# Side-chain replacements in an antibody Fv modelled against a bacterial DUF3870 protein

A histidine on a helix of the bacterial DUF3870 domain-containing protein marks the place where the first and second heavy-chain loops of this antibody Fv converge. Around it, the site mixes hydrophobic patches with charged side chains.

Target sequence: MEGINTIFIAGHARLPQGMAAKSMFETLTVTAEVDRKYGVIIDASCTLATEHGREFIGHLLKGFSVKDDVEKMTQVIQEHYRGKATNALTAAIKDLEVQYKGI

Starting design: VH: QVQLVQSGAEVKKPGASVKVSCKAFGYDINGARTHWVRQAPGQGLEWVGWILPKFGVTNYAQKFQGRVTMTRDTSISTAYMELSRLRSDDTAVYYCARLVYSEILEHIWGQGTMVTVSS VL: DIQMTQSPSSVSASVGDRVTIACRASESVKTLLNWYQQRPGKAPQLLIYAASDLDSGVPSRFSGSGSGTDFTLTINSLQPEDFATYYCQQDKKLPLTFGGGTKLEIK

Co-folded model of the target and the binder:
């Protein structure tokens, strides 16, 4: 966006694992391009396994502020996404807020 | 220039349904929520809900749950709000709006649609 | 739901006066509080978002303050175009809710 100041941020959370082994823990990542001043999400994605899931979550987040709308984003995810990753998604969104404010 | 243009005024009898349209100009409705807010004559503003058009995801205020349906036709950049089982206290101006507070995305309201419910 | 209470419900004032309008939330909304102006027969227009940030093109005689549950809109040196109805709206969680409005009338 010419003349518009945007930044790309990522928030992370750990997915639950059933094993104590260190071979891998899974990280759920939510990424967002945001306007710099207000943190409003222009575009978003995540590391859910399916393209449909990534697209759906990314669209749910558009137009919310990572600075101001964490509670609203959490409400919307909990209402419209039922899956193993729900808690990780909300934690990653809270981490987006942390990353945005650390700028 | 971004703009929301709504359908014209409607007069309905109690028990009927009404469907109000909201056409977006200058932006892709798939990229933003369309909110609906109503205002009874001489009264304040009341949030009805929103639709996120690409997937048809909606969120309604509990007062309207079961009576309101928000839909869209993305091919013509238009959102709809349908309210069923109308009562006289549903008489109001119904606004659609993009309620975003951003330097990039413009905050905009439609002109409003008067819905009158009378017997 | 978060209930929003405005006071007073109406104010009579003269051009040049300073007016304050109060808004109270039933629980903390942090700074996520917007103010709208509505002129008769028109859609609401955003004045202030995030409690204190003026929307683009809003005159500096408007100011907002507060956090948590108690918020104030102040209009310094009223102008003829300021006679309208003013609404607060919490933006912290769904459902979005508005105050009952404050009608500002010319004395």
């Amino acid at each position: 966006m010419e003349g518009i100041n945007t930044i790309f941020i990522a928030g992370h959370a750990r997915l639950p694992q059933g094993m104590a082994a260190k071979s891998m823990f899974e990280t759920l990542t939510v990424t967002a391009e945001v306007d710099r001043k207000y943190g409003v999400i222009i575009d978003a994605s995540c590391t859910l396994a399916t393209e449909h899931g990534r697209e759906f979550i990314g669209h749910l987040l558009k137009g919310f502020s990572v600075k101001d709308d964490v509670e609203k984003m959490t409400q919307v995810i909990q209402e419209h996404y039922r899956g193993k990753a729900t808690n990780a998604l909300t934690a990653a969104i809270k981490d987006l807020e942390v990353q945005y404010k650390g700028i | 220039q971004v703009q929301l243009v709504q359908s014209g005024a409607e007069v309905k009898k109690p028990g009927a349904s009404v469907k109000v349209s909201c056409k977006a100009f200058g932006y892709d409705i798939n990229g933003a929520r369309t909110h609906w807010v109503r205002q009874a004559p001489g009264q304040g503003l009341e949030w009805v809900g929103w639709i996120l058009p690409k997937f048809g995801v909606t969120n309604y205020a509990q007062k309207f749950q079961g009576r309101v349906t928000m839909t869209r036709d993305t091919s013509i950049s238009t959102a709809y709000m349908e309210l069923s089982r109308l009562r006289s206290d549903d008489t109001a101006v119904y606004y659609c709006a993009r309620l975003v507070y951003s330097e990039i995305l413009e905050h905009i309201w439609g002109q409003g649609t008067m819905v009158t419910v009378s017997s | 739901d978060i209930q929003m209470t405005q006071s007073p419900s109406s104010v009579s004032a003269s051009v040049g006066d300073r007016v304050t309008i109060a808004c109270r939330a039933s629980e903390s909304v942090k700074t996520l509080l917007n103010w709208y102006q509505q002129r008769p027969g028109k859609a609401p227009q955003l004045l202030i978002y995030a409690a204190s940030d003026l929307d683009s093109g809003v005159p500096s005689r408007f100011s907002g303050s507060g956090s948590g549950t108690d918020f104030t809109l102040t209009i310094n040196s009223l102008q003829p175009e300021d006679f309208a109805t003013y609404y607060c709206q919490q933006d912290k969680k769904l459902p979005l809710t508005f105050g009952g409005g404050t009608k500002l009338e010319i004395k």

All structures and outcomes described here derive from computational prediction and assessment of the interface, rather than from measurement. Numbering is sequential along each chain and follows no antibody scheme. Each variant is compared with the working design, the best one so far, which is initially the starting design.

## Heavy-chain W50L

Heavy-chain W50L is predicted to be deleterious and is not kept. The CDR-H2 tryptophan rests against V76 on a target helix, whereas leucine finds no stable partner, probably because it lacks the reach of the indole ring. Hydrogen bonds from heavy-chain R33 to the target L60 backbone and from heavy-chain S102 to target D35 also disappear.

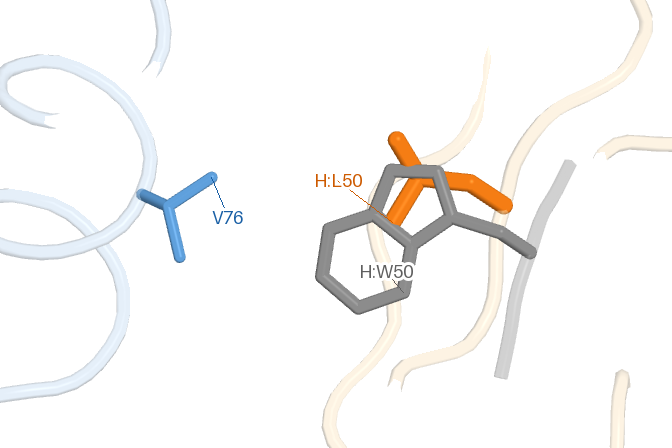
Heavy-chain W50L beside target V76, with the old side chain in gray, the new one in orange and the target in blue. The close-ups each come from a single predicted structure, whose polar contacts are dashed; the text follows the consensus of the predictions, so the two can differ.

## Light-chain L96I

Light-chain L96I is predicted to be neutral, so leucine stays. This CDR-L3 residue only grazes target K72, and isoleucine makes no persistent contact. Moving the branch point of so peripheral a side chain appears to matter little.

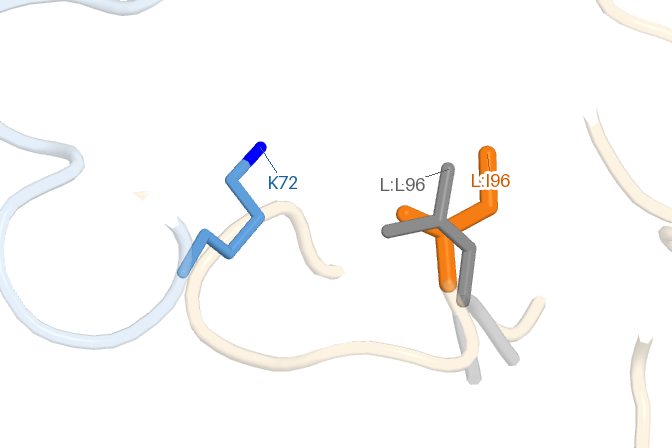
Light-chain L96I with target K72.

## Heavy-chain I104L

With heavy-chain I104L, predicted binding is essentially unchanged, and the working design stands. In CDR-H3, isoleucine lies against target I4, D35 and I42. Leucine retains the two hydrophobic partners but leaves D35, which also loses its hydrogen bond to heavy-chain S102. Either aliphatic shape seems adequate to cover this patch.

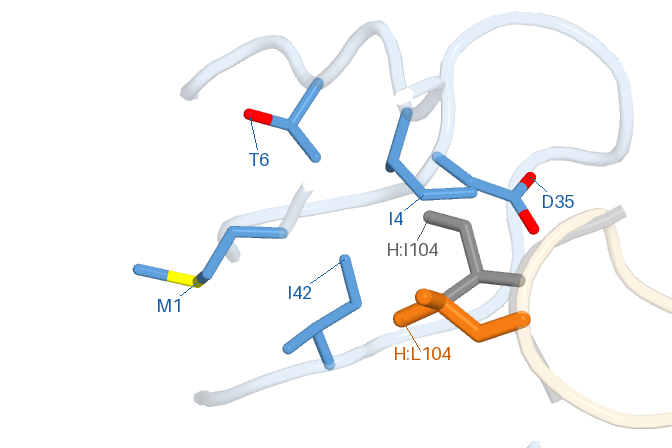
Heavy-chain I104L among target I4, T6, D35 and I42.

## Light-chain L32N

The calculation is indifferent to light-chain L32N, which is not adopted. The CDR-L1 leucine leans on target D68, while asparagine, polar and similar in size, hydrogen-bonds to that residue's backbone. The salt bridge from light-chain D91 to target K72 is lost, so gain and loss may cancel.

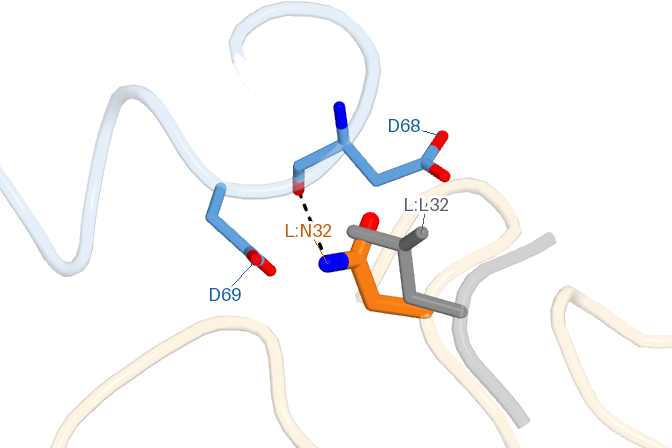
Light-chain L32N near target D68 and D69.

## Heavy-chain V57I

Heavy-chain V57I leaves the modelled interaction about as strong as before, and valine is retained. Both side chains reach from CDR-H2 to target F56, L60 and H80, a helical surface that apparently has room for an extra carbon. Heavy-chain K54 loses its salt bridge to target E55 without evident net cost.

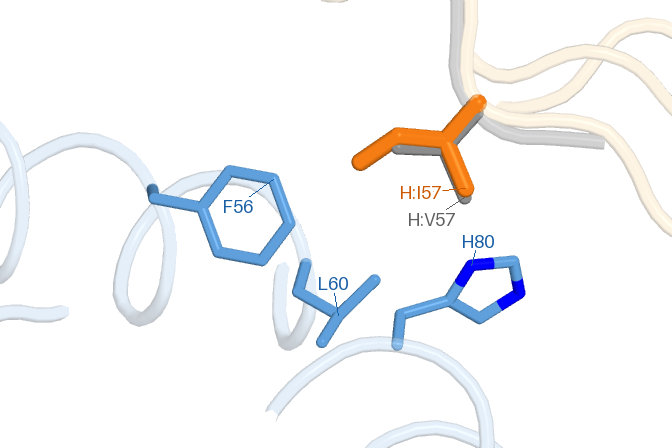
Heavy-chain V57I with target F56, L60 and H80.

## Heavy-chain T58L

Heavy-chain T58L is neither favored nor disfavored by the calculation and is set aside. This CDR-H2 position hydrogen-bonds to target H80 through its backbone, both before and after the replacement. A main-chain contact plausibly makes the identity of the side chain less important.

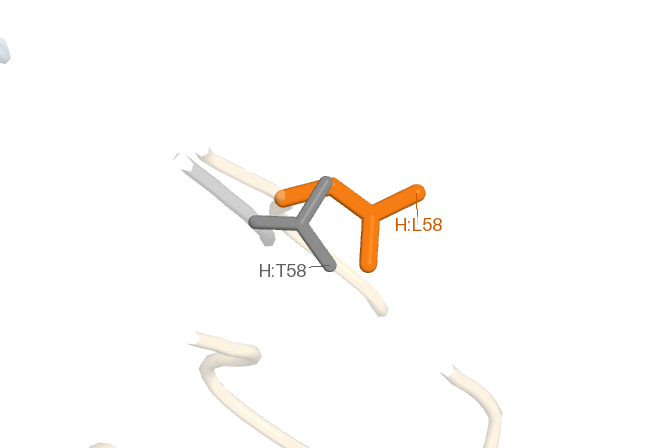
Heavy-chain T58L, with no target residue near enough to be drawn.

## Heavy-chain V57L

The predicted effect of heavy-chain V57L is neutral, and valine again remains. Leucine meets the same target residues, F56, L60 and H80. Taken with the isoleucine variant, this suggests that valine already supplies the useful hydrophobic contact and that modest extra bulk adds nothing.

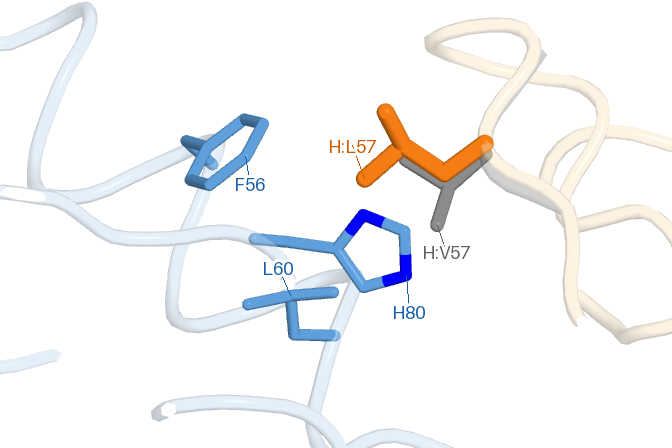
Heavy-chain V57L beside target F56, L60 and H80.

## Light-chain K93Y

Predicted binding holds steady with light-chain K93Y, which is not carried forward. The CDR-L3 lysine both touches target E71 and forms a salt bridge with it; tyrosine keeps the contact without the charge pairing. The bond from heavy-chain S102 to target D35 also lapses. Surface salt bridges compete with water, which may explain why this one seems dispensable.

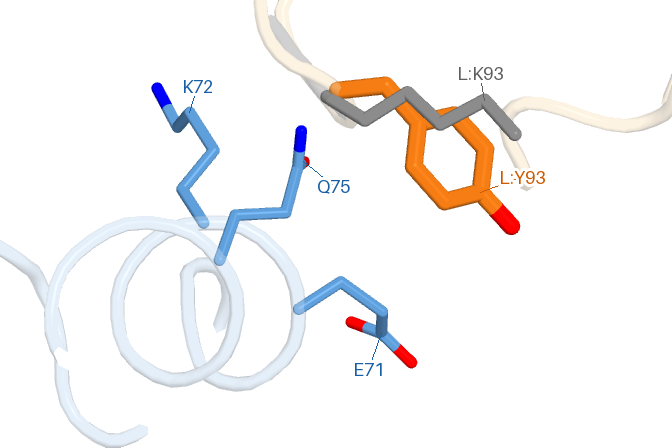
Light-chain K93Y near target E71, K72 and Q75.

## Heavy-chain Y101G

Heavy-chain Y101G is predicted to be neutral and leaves the working design as it is. The CDR-H3 tyrosine only brushes target Y38 and V40, and glycine has no lasting contact. Nearby, heavy-chain S102 shifts from target V40 to Y38 and releases D35, while heavy-chain I104 takes up target V40. The salt bridge from heavy-chain K54 to target E55 is lost too. The loosely engaged ring apparently contributes little, or its neighbours compensate.

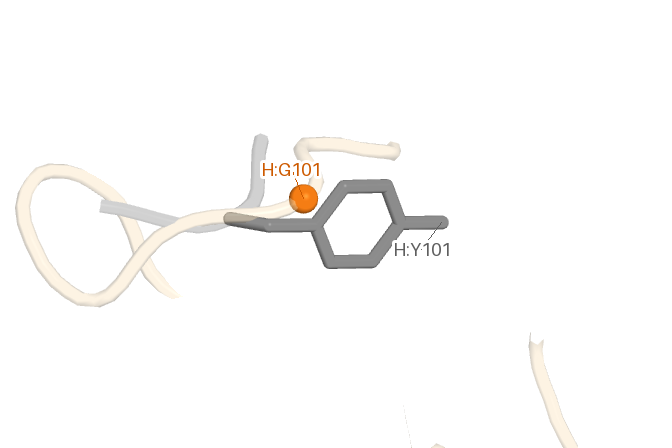
Heavy-chain Y101G, with no target residue within drawing distance.

## Heavy-chain F55K

Heavy-chain F55K is strongly disfavored by the calculation and is rejected. The CDR-H2 phenylalanine lies across E55, F56 and H59 of a target helix. With lysine, the complex cannot be placed reliably, so its contacts are unknown. A flexible, charged chain is probably a poor substitute for a flat ring against this partly aromatic surface, even with a glutamate nearby.

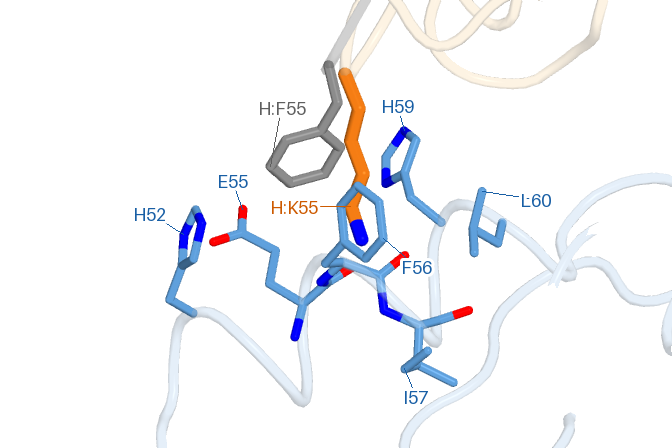
Heavy-chain F55K laid onto the working design's pose, with target H52, E55, F56, H59 and L60.

## Heavy-chain E103P

The modelled interface improves with heavy-chain E103P, which enters the working design. The CDR-H3 glutamate lies against target loop residues K37 and Y38 without forming a salt bridge. Proline keeps only Y38, and heavy-chain K54 loses its pairing with target E55, so the contacts do not explain the gain. Proline may stiffen the loop in a suitable shape, or removing a negative charge near target D35 may help.

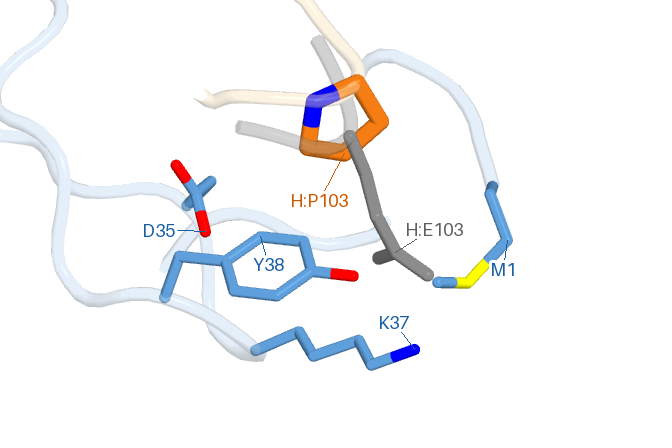
Heavy-chain E103P with target D35, K37 and Y38.

## Heavy-chain Y101H

Heavy-chain Y101H is predicted to be beneficial and is kept alongside E103P. Where tyrosine makes only glancing contact, histidine sits against target Y38 and hydrogen-bonds to it. Heavy-chain P103 now reaches target K37, and light-chain framework residue Y49 moves its hydrogen bond from target Y38 to D68. Since glycine here is neutral in the earlier background, the benefit likely reflects what the compact polar ring adds, rather than simple removal of bulk.

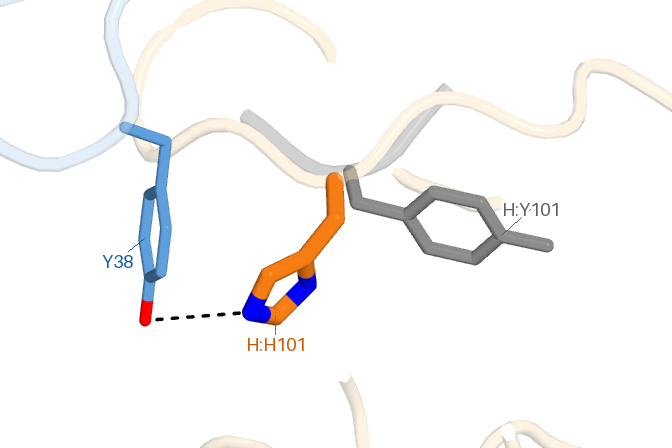
Heavy-chain Y101H beside target Y38.

## Light-chain L32Y

With light-chain L32Y, predicted binding is much weaker, and leucine is retained. Tyrosine contacts target D68 just as leucine does, and the only loss elsewhere is between heavy-chain P103 and target K37. These changes hardly account for so large a decline. Because the smaller asparagine is tolerated, the ring may be too bulky for this position.

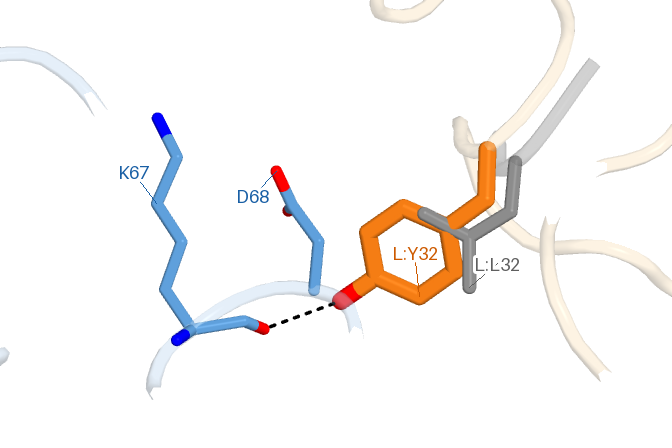
Light-chain L32Y near target K67 and D68.

## Heavy-chain G31D

Heavy-chain G31D makes no appreciable difference to the calculation and is not adopted. Glycine in CDR-H1 scarcely reaches target K62, whereas aspartate forms a salt bridge with it. Heavy-chain V100 meanwhile loses contact with target V40. That loss, or the cost of stripping water from the charges, may offset the new pair.

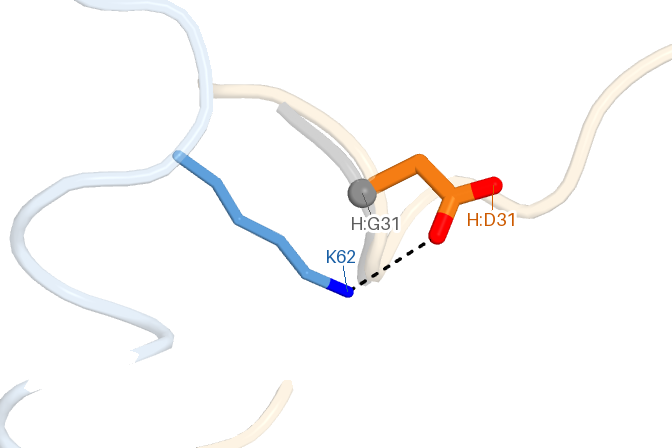
Heavy-chain G31D with target K62.

## Heavy-chain V100L

The modelled interface deteriorates with heavy-chain V100L, so valine stays. Valine in CDR-H3 rests on target strand residue V40, but the longer leucine holds no stable contact. Heavy-chain H101 loses both its packing and its hydrogen bond with target Y38, and heavy-chain S102 releases target D35. Target Y38 instead engages heavy-chain S102 and light-chain Y49, and target V40 meets heavy-chain I104. The compact, β-branched valine probably supports the more favorable arrangement of the loop.

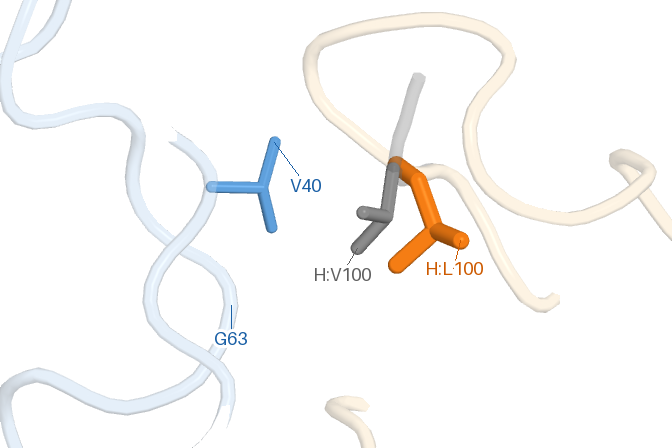
Heavy-chain V100L near target V40 and G63.

## Heavy-chain A32F

The modelled interaction gets stronger with heavy-chain A32F, which joins the working design. Alanine in CDR-H1 has no consistent target partner, while phenylalanine extends to K62 and G63 on a target loop. Glycine leaves the backbone accessible and lysine offers an aliphatic stem, both suitable surfaces for a flat ring. This packing appears to outweigh the losses elsewhere: heavy-chain R33 and V57 disengage from target L60, and light-chain K92 gives up its salt bridge to target E71.

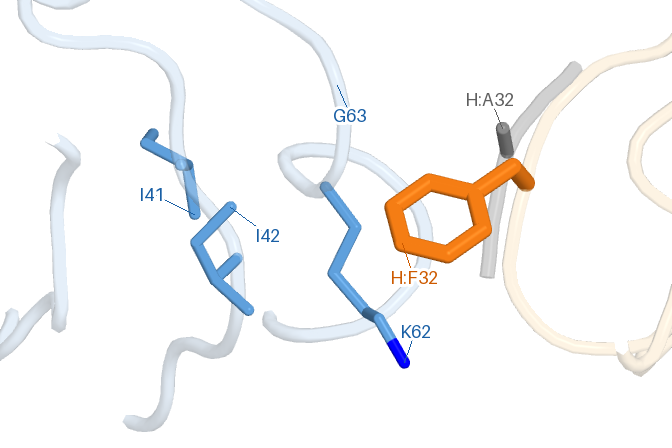
Heavy-chain A32F with target I41, I42, K62 and G63.

## Heavy-chain F32Y

Heavy-chain F32Y is predicted to be neutral, and phenylalanine remains. Tyrosine still lies against target K62, though no longer against G63. The aromatic ring common to both residues seems to be the useful feature, with no net benefit from the hydroxyl.

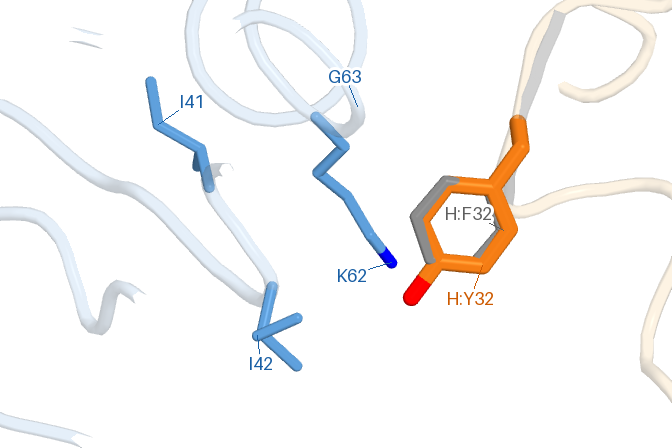
Heavy-chain F32Y beside target I41, I42, K62 and G63.

## Heavy-chain A32F/Y101H/E103P

The best design overall carries heavy-chain A32F/Y101H/E103P with an unchanged light chain. The calculation strongly favors it over the starting design, and its interface is predicted with confidence.

Final design: VH: QVQLVQSGAEVKKPGASVKVSCKAFGYDINGFRTHWVRQAPGQGLEWVGWILPKFGVTNYAQKFQGRVTMTRDTSISTAYMELSRLRSDDTAVYYCARLVHSPILEHIWGQGTMVTVSS VL: DIQMTQSPSSVSASVGDRVTIACRASESVKTLLNWYQQRPGKAPQLLIYAASDLDSGVPSRFSGSGSGTDFTLTINSLQPEDFATYYCQQDKKLPLTFGGGTKLEIK

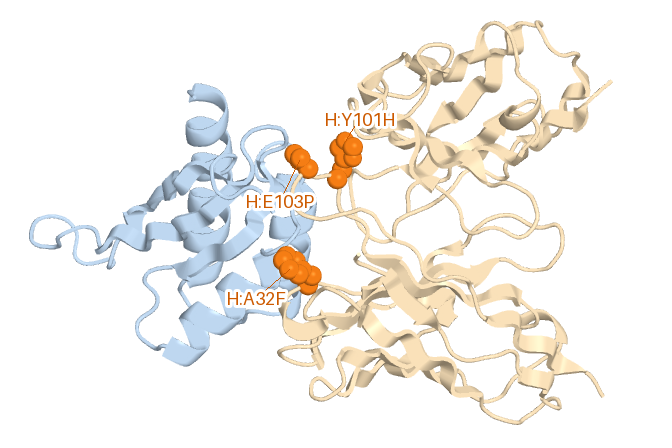
The whole final complex, with the target in pale blue, the binder in pale orange and the side chains of heavy-chain A32F/Y101H/E103P as orange spheres.

## What the predictions favor against this target

The predictions favor aromatic side chains at heavy-chain 55, against target E55, F56 and H59; at heavy-chain 50, where tryptophan reaches target V76; and at heavy-chain 32, where phenylalanine or tyrosine covers target K62. In CDR-H3 they prefer a compact valine at 100, a histidine at 101 that hydrogen-bonds to target Y38, and proline at 103.

Heavy-chain 57 and 104 accept each of the aliphatic residues tried, and heavy-chain 58 acts through its backbone. Heavy-chain R33, L52, N59 and L105 and light-chain D91 and L94 also line the modelled interface, although their preferences are untested. Individual salt bridges appear secondary, since adding one to target K62 or removing one from target E71 leaves predicted binding much the same.

The replacements to avoid, according to the calculation, are lysine at heavy-chain 55 and bulky tyrosine at light-chain 32 above all, followed by the smaller leucine at heavy-chain 50 and the longer leucine at heavy-chain 100.